Engineer: The target is an antibiotic biosynthesis monooxygenase from Halobacteria: MSGNGADDGDDLIVRVWHGWTDPEDADAYEQFLADPDDGLLATMSGEGFLGSDLLRRDAGEEVEFVTQIWFSNYDAVREFAGENYENAHVPEPARELLARWDDEATHYHCRASQRR

The starting binder is a nanobody, numbered sequentially along its chain: QVQLVETGGGLVQPGGSLRLSCTASGFTFEDAIMNWVRQAPGKGLEWLSRIYEILGSIKYADSVKGRFTISRDNAKNTLYLQMNSLQPDDTAVYFCARGFIGYTGKVPSKVSWGQGTQVTVSS

A model of the two together, with the target as the first chain:
Amino acid sequence: MSGNGADDGDDLIVRVWHGWTDPEDADAYEQFLADPDDGLLATMSGEGFLGSDLLRRDAGEEVEFVTQIWFSNYDAVREFAGENYENAHVPEPARELLARWDDEATHYHCRASQRR
Amino acid sequence: QVQLVETGGGLVQPGGSLRLSCTASGFTFEDAIMNWVRQAPGKGLEWLSRIYEILGSIKYADSVKGRFTISRDNAKNTLYLQMNSLQPDDTAVYFCARGFIGYTGKVPSKVSWGQGTQVTVSS
């Protein structure tokens, strides 16, 4: 017997998702996500939501963004993203800024972490 | 097709008030970020305000904060700008826009615009 997304342990879960903008839209997309007052990432909350990181890589013809959203368990992931949690929900304003994006988010168990 | 139509512009005396409307079609209005932007004669675009109701977010440029109020009526697919204490420097063409516009005045390539409505503040 196996259950998708079932987790009896307390491993942290990171949800990873990739989007790309044209260079001229990159700063607007970053502000849409990361504005400290009303950016999409700043508005995330809920029990089991632990935080997020936004990564950016400028690659000439396009700019890549990676969001990493940290959860305490898969129940928190489902509360955030619904039962079909691997599908990405891309809000309309983000779709207007992104040139392309992944159809799904990928989830990982965090097995080790070292920060200095 | 996205359509945005502004109405309510006109001539008003200094210190007066005016309410602009923007009727929207061709998209799910309540899901969108909506903006007001203006262009004074001989000037570039000046972002004024945005509303993103899903996040409960309303923002204003410093130049209009306290005098202008953005609002929306989702049942009517209509965006509003209430403008109070108007001054001659508020004379401009006022545009409704759909999409995220940053505070730097840089306009992303995929923003949708209305045709604009003229507001003239003069004695």

Analyst: Every structure and outcome here is a computed prediction, not a laboratory measurement.

Engineer: What happens with Y52E in the binder's CDR2 and F100G in its CDR3?

Analyst: The pair is predicted to be severely damaging. Binder Y52 rests against target F32 and P93, while binder F100 lies against target A28, Q31, F32 and L97. The candidate has no reliable binding pose. Replacing one ring with a charge and deleting the other probably strips the cover from this largely hydrophobic patch, though their shares of the loss cannot be separated.

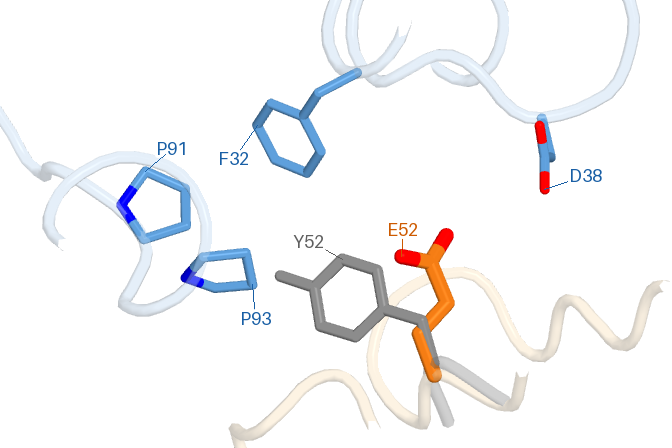
Y52E overlaid on the earlier pose near target F32, D38, P91 and P93, with the old side chain gray, the new one orange and target residues blue. In every panel, a dashed line is a polar contact in that particular model; the text follows the consensus of the predictions, so the two can differ.

Engineer: How about I33G in CDR1 with S109W in CDR3?

Analyst: The modelled interface deteriorates sharply. Binder I33 also sits against target F32 and P93, whereas binder S109 only grazes target D25. After the mutations, the binder cannot be placed with confidence. Glycine may leave a hydrophobic gap, and tryptophan may be too bulky for its spot.

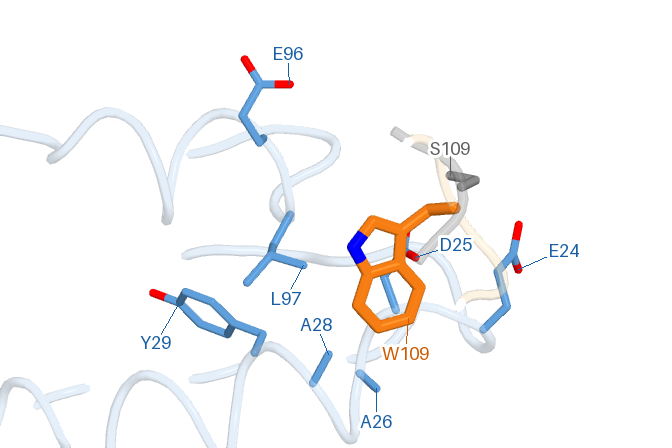
S109W overlaid on the earlier pose, among target residues including E24, D25, A28 and L97.

Engineer: And S57Y in CDR2 together with S109H?

Analyst: That candidate ranks worse than the current lead. Binder S57 nestles against target D38 and hydrogen-bonds to it. A tyrosine probably cannot put its hydroxyl in the same place, but the new pose is uncertain and the histidine could also be responsible.

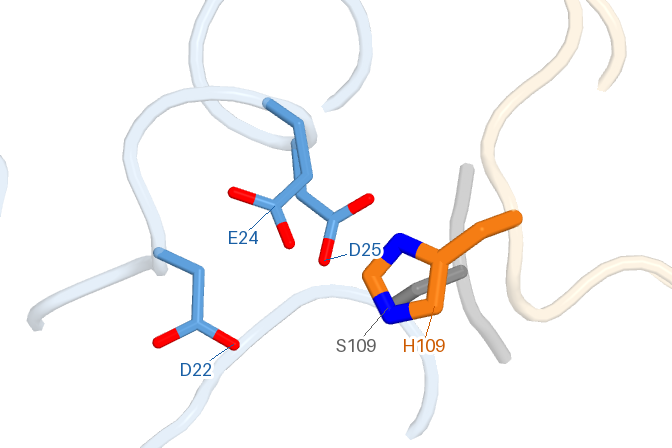
S109H with target D22, E24 and D25.

Engineer: What does P108I in CDR3 do alone?

Analyst: It gives a predicted loss. Binder P108 leans on target L97, and with isoleucine no dependable pose emerges. Both side chains are nonpolar, so the ring's compact shape or its restraint on the loop backbone may be what counts.

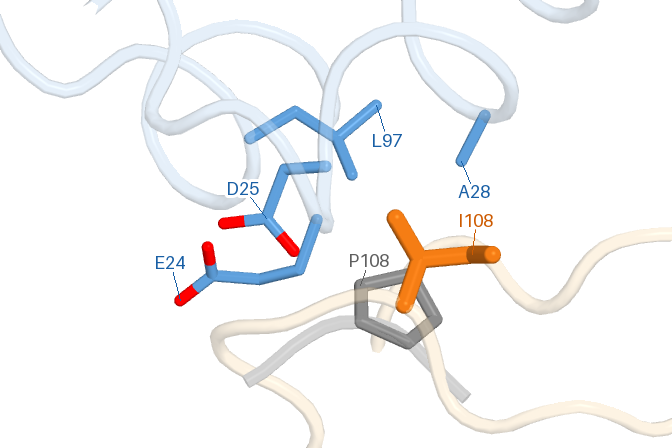
P108I overlaid on the earlier pose beside target E24, D25, A28 and L97.

Engineer: Suppose R50M in CDR2 is combined with Y103F in CDR3?

Analyst: This is predicted to be strongly deleterious. Binder R50 forms a salt bridge with target D38, while binder Y103 only brushes target Q31 and D35. The candidate's placement is unresolved. Losing the positive charge beside an acidic target loop is a plausible cause, although neither mutation is isolated.

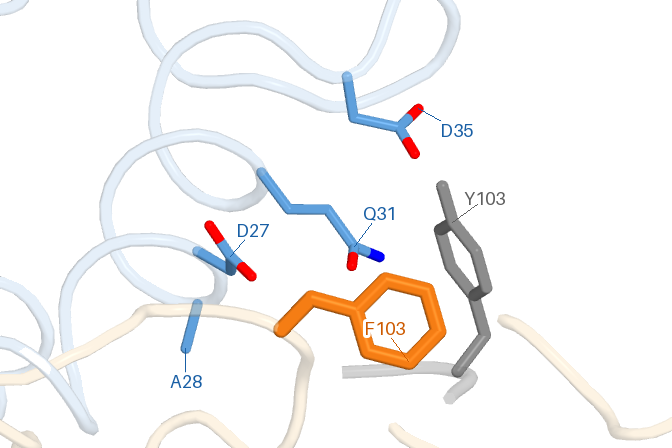
Y103F overlaid on the earlier pose near target D27, A28, Q31 and D35.

Engineer: Back at the binder's proline, how does P108L fare?

Analyst: It is predicted to be neutral, so the current lead stays. Leucine gives up the contact with target L97 and finds no lasting partner, and the pose shifts. Binder Y52 moves from target F32 and P93 to P91, and binder L55 leaves target T43. Meanwhile, binder D31 gains a salt bridge with target R95, and binder I54 meets target H89. These new contacts may offset the lost ones.

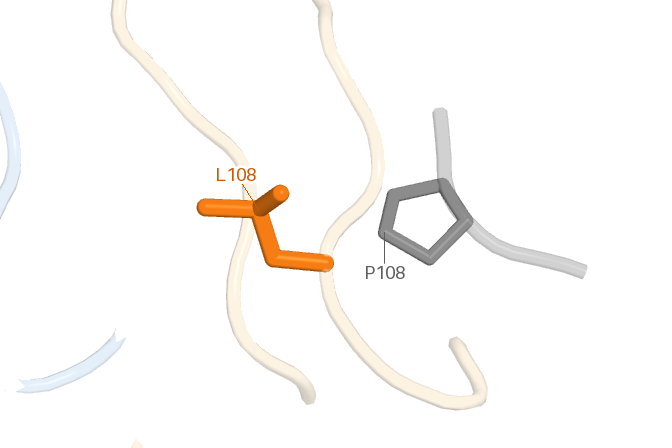
P108L with the old binder overlaid on the new pose and no target residue near enough to draw.

Engineer: What about D31Y in CDR1 with G102L in CDR3?

Analyst: The pair is predicted to be tolerated, ranking about level with the current lead without replacing it. Binder D31 sits near the like charge of target E92, and tyrosine turns that into a packing contact. Binder G102 hardly reaches target Q31, while leucine lies against both Q31 and A28. Binder P108 also gains target A28, but binder L55 loses target T43 and binder F100 loses target L97, so the effects may cancel.

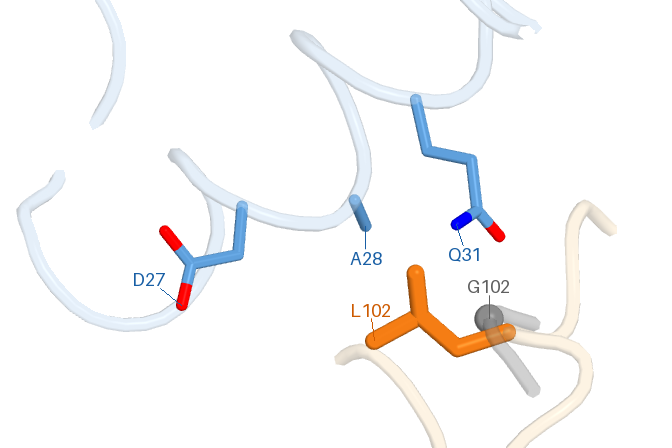
G102L with target D27, A28 and Q31.

Engineer: How do Y103K and S109R compare with the current lead?

Analyst: They rank worse. The original binder residues make only glancing contact, Y103 with target Q31 and D35, and S109 with target D25. Positive charges might seem to suit those acidic neighbours, but the candidate has no trustworthy pose, and the contacts do not explain the loss.

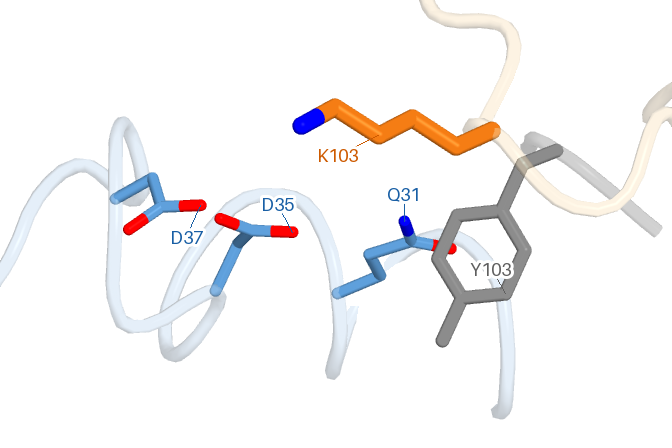
Y103K with target Q31, D35 and D37.

Engineer: What comes of D31M plus F100L?

Analyst: A large predicted loss. Methionine removes the binder's negative charge near target E92, which looks harmless in itself. Leucine stays hydrophobic but lacks the broad ring that spans target A28, Q31, F32 and L97. That is the likelier cause, though paired mutations and an unsettled pose leave it unproven.

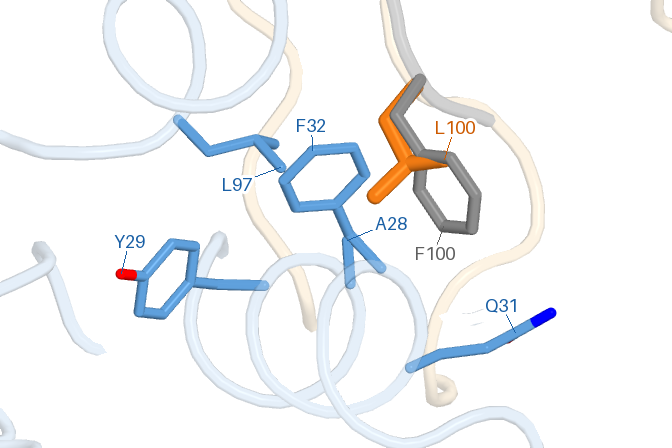
F100L overlaid on the earlier pose among target A28, Y29, Q31, F32 and L97.

Engineer: And Y52F with P108I?

Analyst: The candidate ranks far worse. Binder Y52 normally meets target F32 and P93, and binder P108 meets target L97, but here no convincing pose remains. P108I alone gives a smaller loss, which suggests that the tyrosine hydroxyl matters, at least in this combination. The contacts show no hydrogen bond to the target that would explain why.

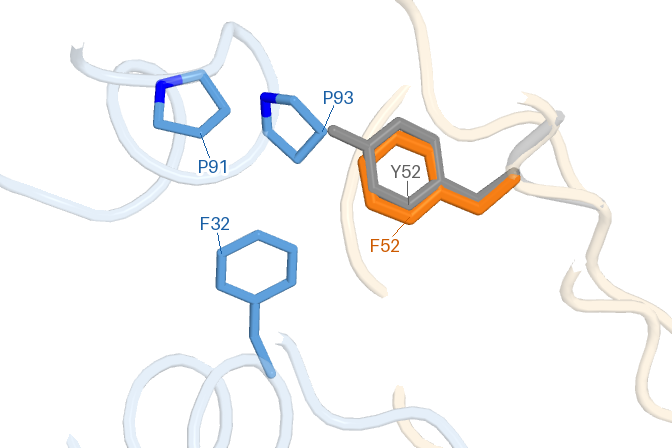
Y52F overlaid on the earlier pose beside target F32, P91 and P93.

Engineer: What is the effect of F100S by itself?

Analyst: It is predicted to be highly damaging, and here a single position is responsible. A small polar serine presumably cannot replace the ring's packing against target A28, Q31, F32 and L97, and the binder no longer takes a well-defined position. This fits the heavy losses in the candidates carrying glycine or leucine there.

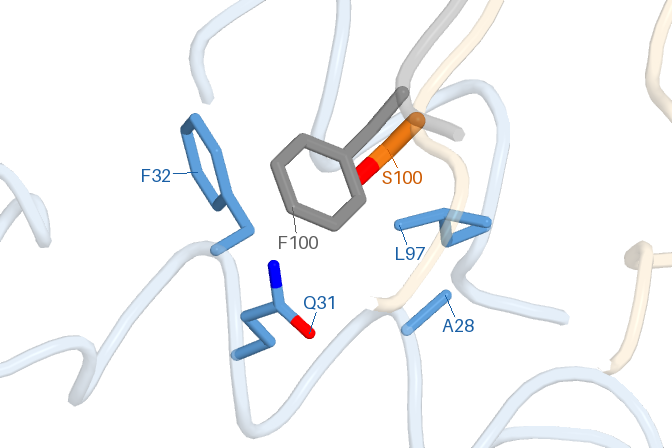
F100S with target A28, Q31, F32 and L97.

Engineer: How does the CDR3 pair Y103N and T104D do?

Analyst: The modelled interface improves, and this candidate becomes the current lead. Where tyrosine only skimmed the surface, binder N103 hydrogen-bonds to target D35, a natural partner for an amide donor. Binder position 104 has no consistent target contact before or after, and binder Y52 loses target F32. The new bond may explain the gain, but an indirect effect of T104D remains possible.

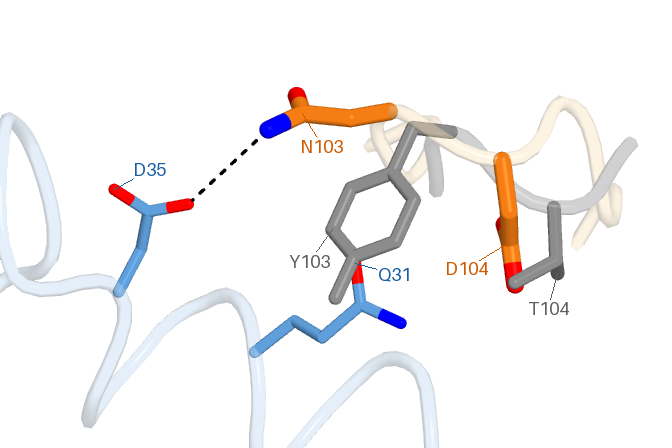
Y103N and T104D with target Q31 and D35.

Engineer: On that background, what about L55R in CDR2 with N103D?

Analyst: They are predicted to be advantageous, and both carry forward. Binder L55 rests on target L40 and T43. Arginine keeps the L40 packing and adds hydrogen bonds to the backbone of both residues and to the T43 side chain, its long stem and polar tip suiting an exposed loop.

Binder D103 now hydrogen-bonds to target Q31 instead of D35, whose like charge stays close. Binder K59 also gains packing against target D35 and D37. The arginine's bonds may outweigh some repulsion, but the credit belongs to the pair.

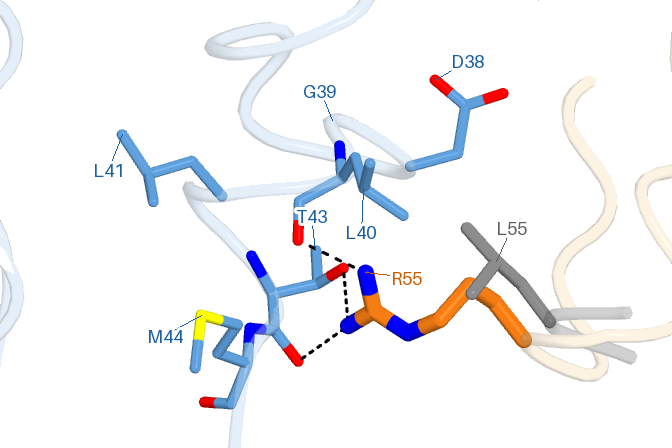
L55R beside the target loop containing D38, G39, L40, L41, T43 and M44.

Engineer: What do Y52M and K59N, both in CDR2, give?

Analyst: A steep predicted loss. In the current lead, binder Y52 touches target P93, and binder K59 lies along target D35, D37 and D38, making salt bridges with D35 and D37. The candidate's pose is unreliable. Asparagine lacks lysine's charge and reach, and methionine lacks the flat ring that suits proline, so either could contribute.

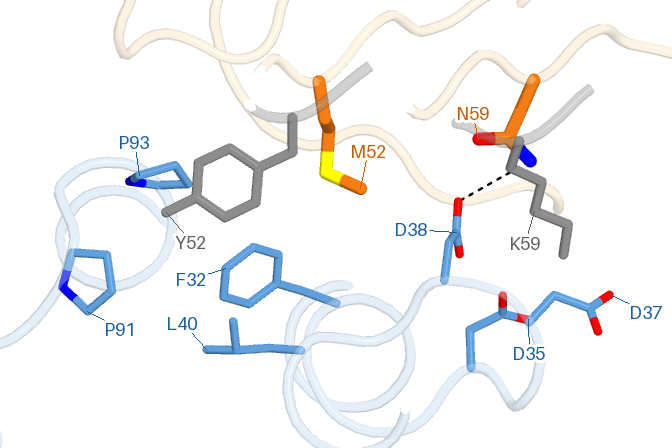
K59N and Y52M with target residues including F32, D35, D37, D38 and P93.

Engineer: And R50G alongside S109N?

Analyst: The modelled interface deteriorates badly. Binder R50 by now forms salt bridges with target D35 and D38, while binder S109 lightly touches target D25. No clear pose survives the mutations. Both candidates that remove this arginine fare very poorly, which points to its charge, although each carries a second mutation.

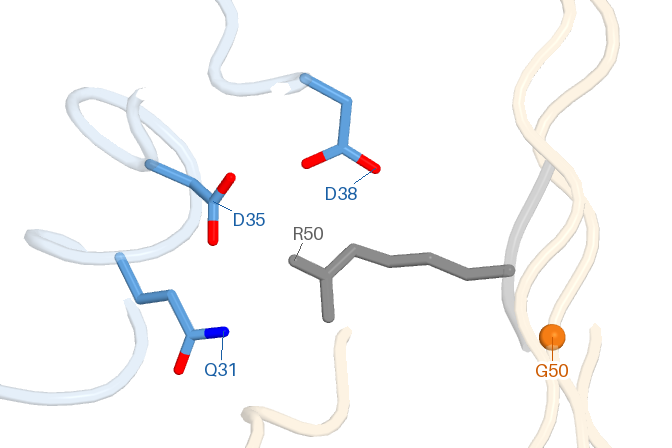
R50G with target Q31, D35 and D38.

Engineer: What happens with D103E and K110Y in CDR3?

Analyst: They are predicted to be markedly deleterious. Binder D103 hydrogen-bonds to target Q31, and binder K110 lies against target E96. The longer glutamate might spoil that bond or bring its charge nearer target D35, while tyrosine removes a positive charge beside an acid. With the new pose in doubt, both ideas are tentative.

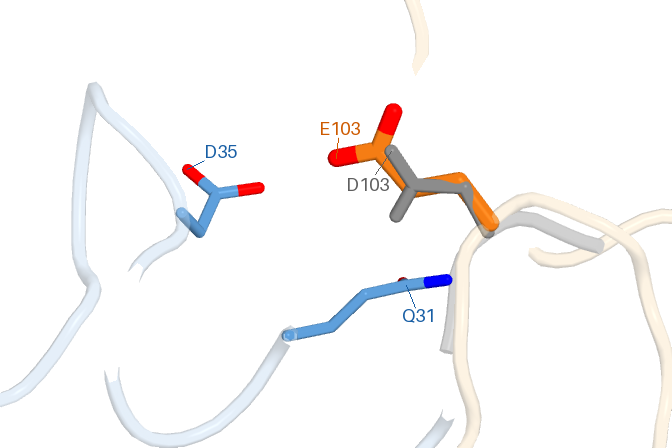
D103E with target Q31 and D35.

Engineer: How does G102L fare alone on the current lead?

Analyst: It is predicted to be beneficial, and it is kept. Binder G102 scarcely meets target Q31, whereas leucine settles against D27 and A28 on the target helix. The added packing apparently outweighs binder F100 losing target L97. The same mutation is neutral when paired with D31Y in the starting design, so its value seems to depend on that partner or on the intervening mutations.

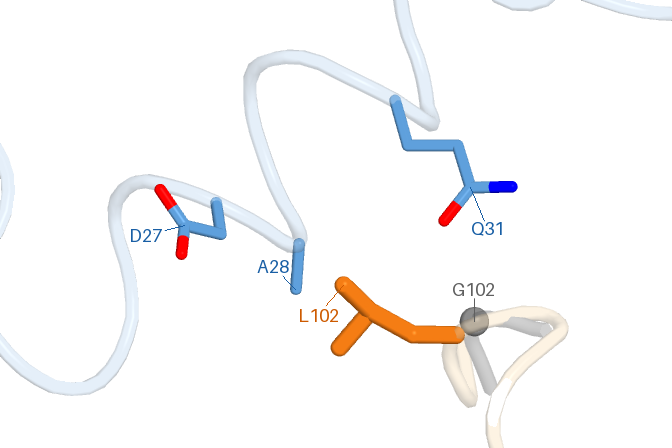
G102L beside target D27, A28 and Q31.

Engineer: What about D103H with P108K?

Analyst: That candidate ranks far worse. Binder H103 loses the hydrogen bond to target Q31 and only grazes Q31 and D35. Binder K108 trades proline's packing against target A28 and L97 for a hydrogen bond to the backbone of target E24.

Elsewhere, binder Y52, S57 and L102 gain contact with target F32, D38 and Q31, respectively. However, binder K59 loses packing with target D37, binder L102 leaves target D27, and binder S109 loses its backbone hydrogen bond to target D25. The gains apparently cannot make up for a less well seated CDR3.

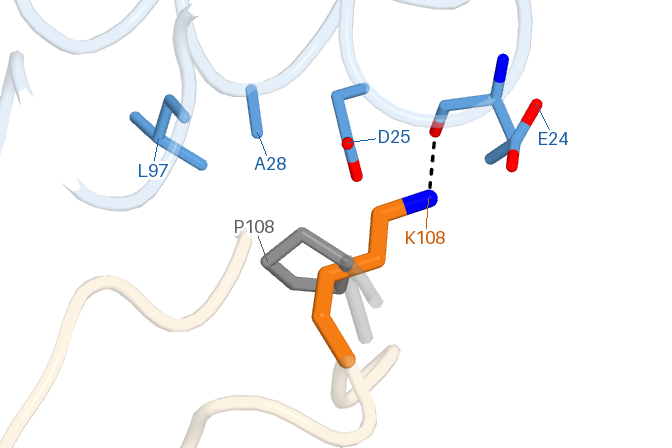
P108K with target E24, D25, A28 and L97.

Engineer: Which design is best overall?

Analyst: The one carrying L55R, G102L, Y103D and T104D, which ranks far better than the start and has a confidently predicted interface: QVQLVETGGGLVQPGGSLRLSCTASGFTFEDAIMNWVRQAPGKGLEWLSRIYEIRGSIKYADSVKGRFTISRDNAKNTLYLQMNSLQPDDTAVYFCARGFILDDGKVPSKVSWGQGTQVTVSS

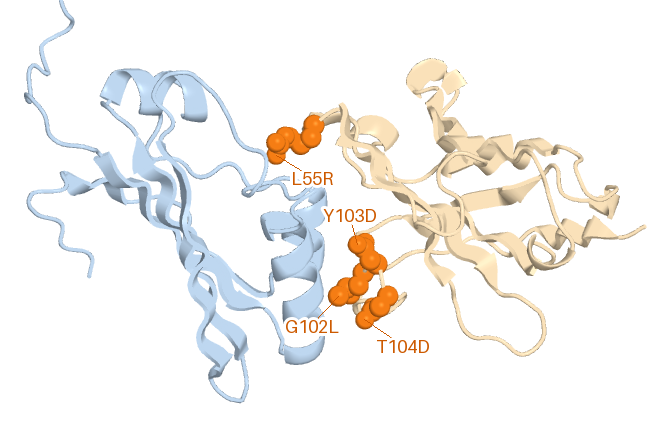
The whole final complex, with the target pale blue, the binder pale orange and the side chains that differ from the start as orange spheres.

Engineer: So what does this target want from a binder?

Analyst: The predictions favor hydrophobic cover for the target's helices. Binder I33 covers target F32 and P93, with binder Y52 also on P93. Binder F100 spans target A28, Q31 and F32, binder L102 meets target D27 and A28, and binder P108 rests on target A28 and L97. Single mutations support F100 and L102 most clearly.

Around that patch, they favor positive charges and hydrogen bonds. Binder R50 and K59 face the target's acidic D35, D37 and D38, and binder R55 bonds to target L40 and T43. Binder R98, never mutated, pairs with target E96. Short polar side chains appear to suit binder positions 103 and 109, which bond to target Q31 and D25.

The predictions argue against shrinking binder F100 or putting isoleucine at 108. With less certainty, because the mutations come in pairs, they also discourage replacing binder I33 or Y52, removing the charge of R50 or K59, and placing bulky or basic side chains at 109.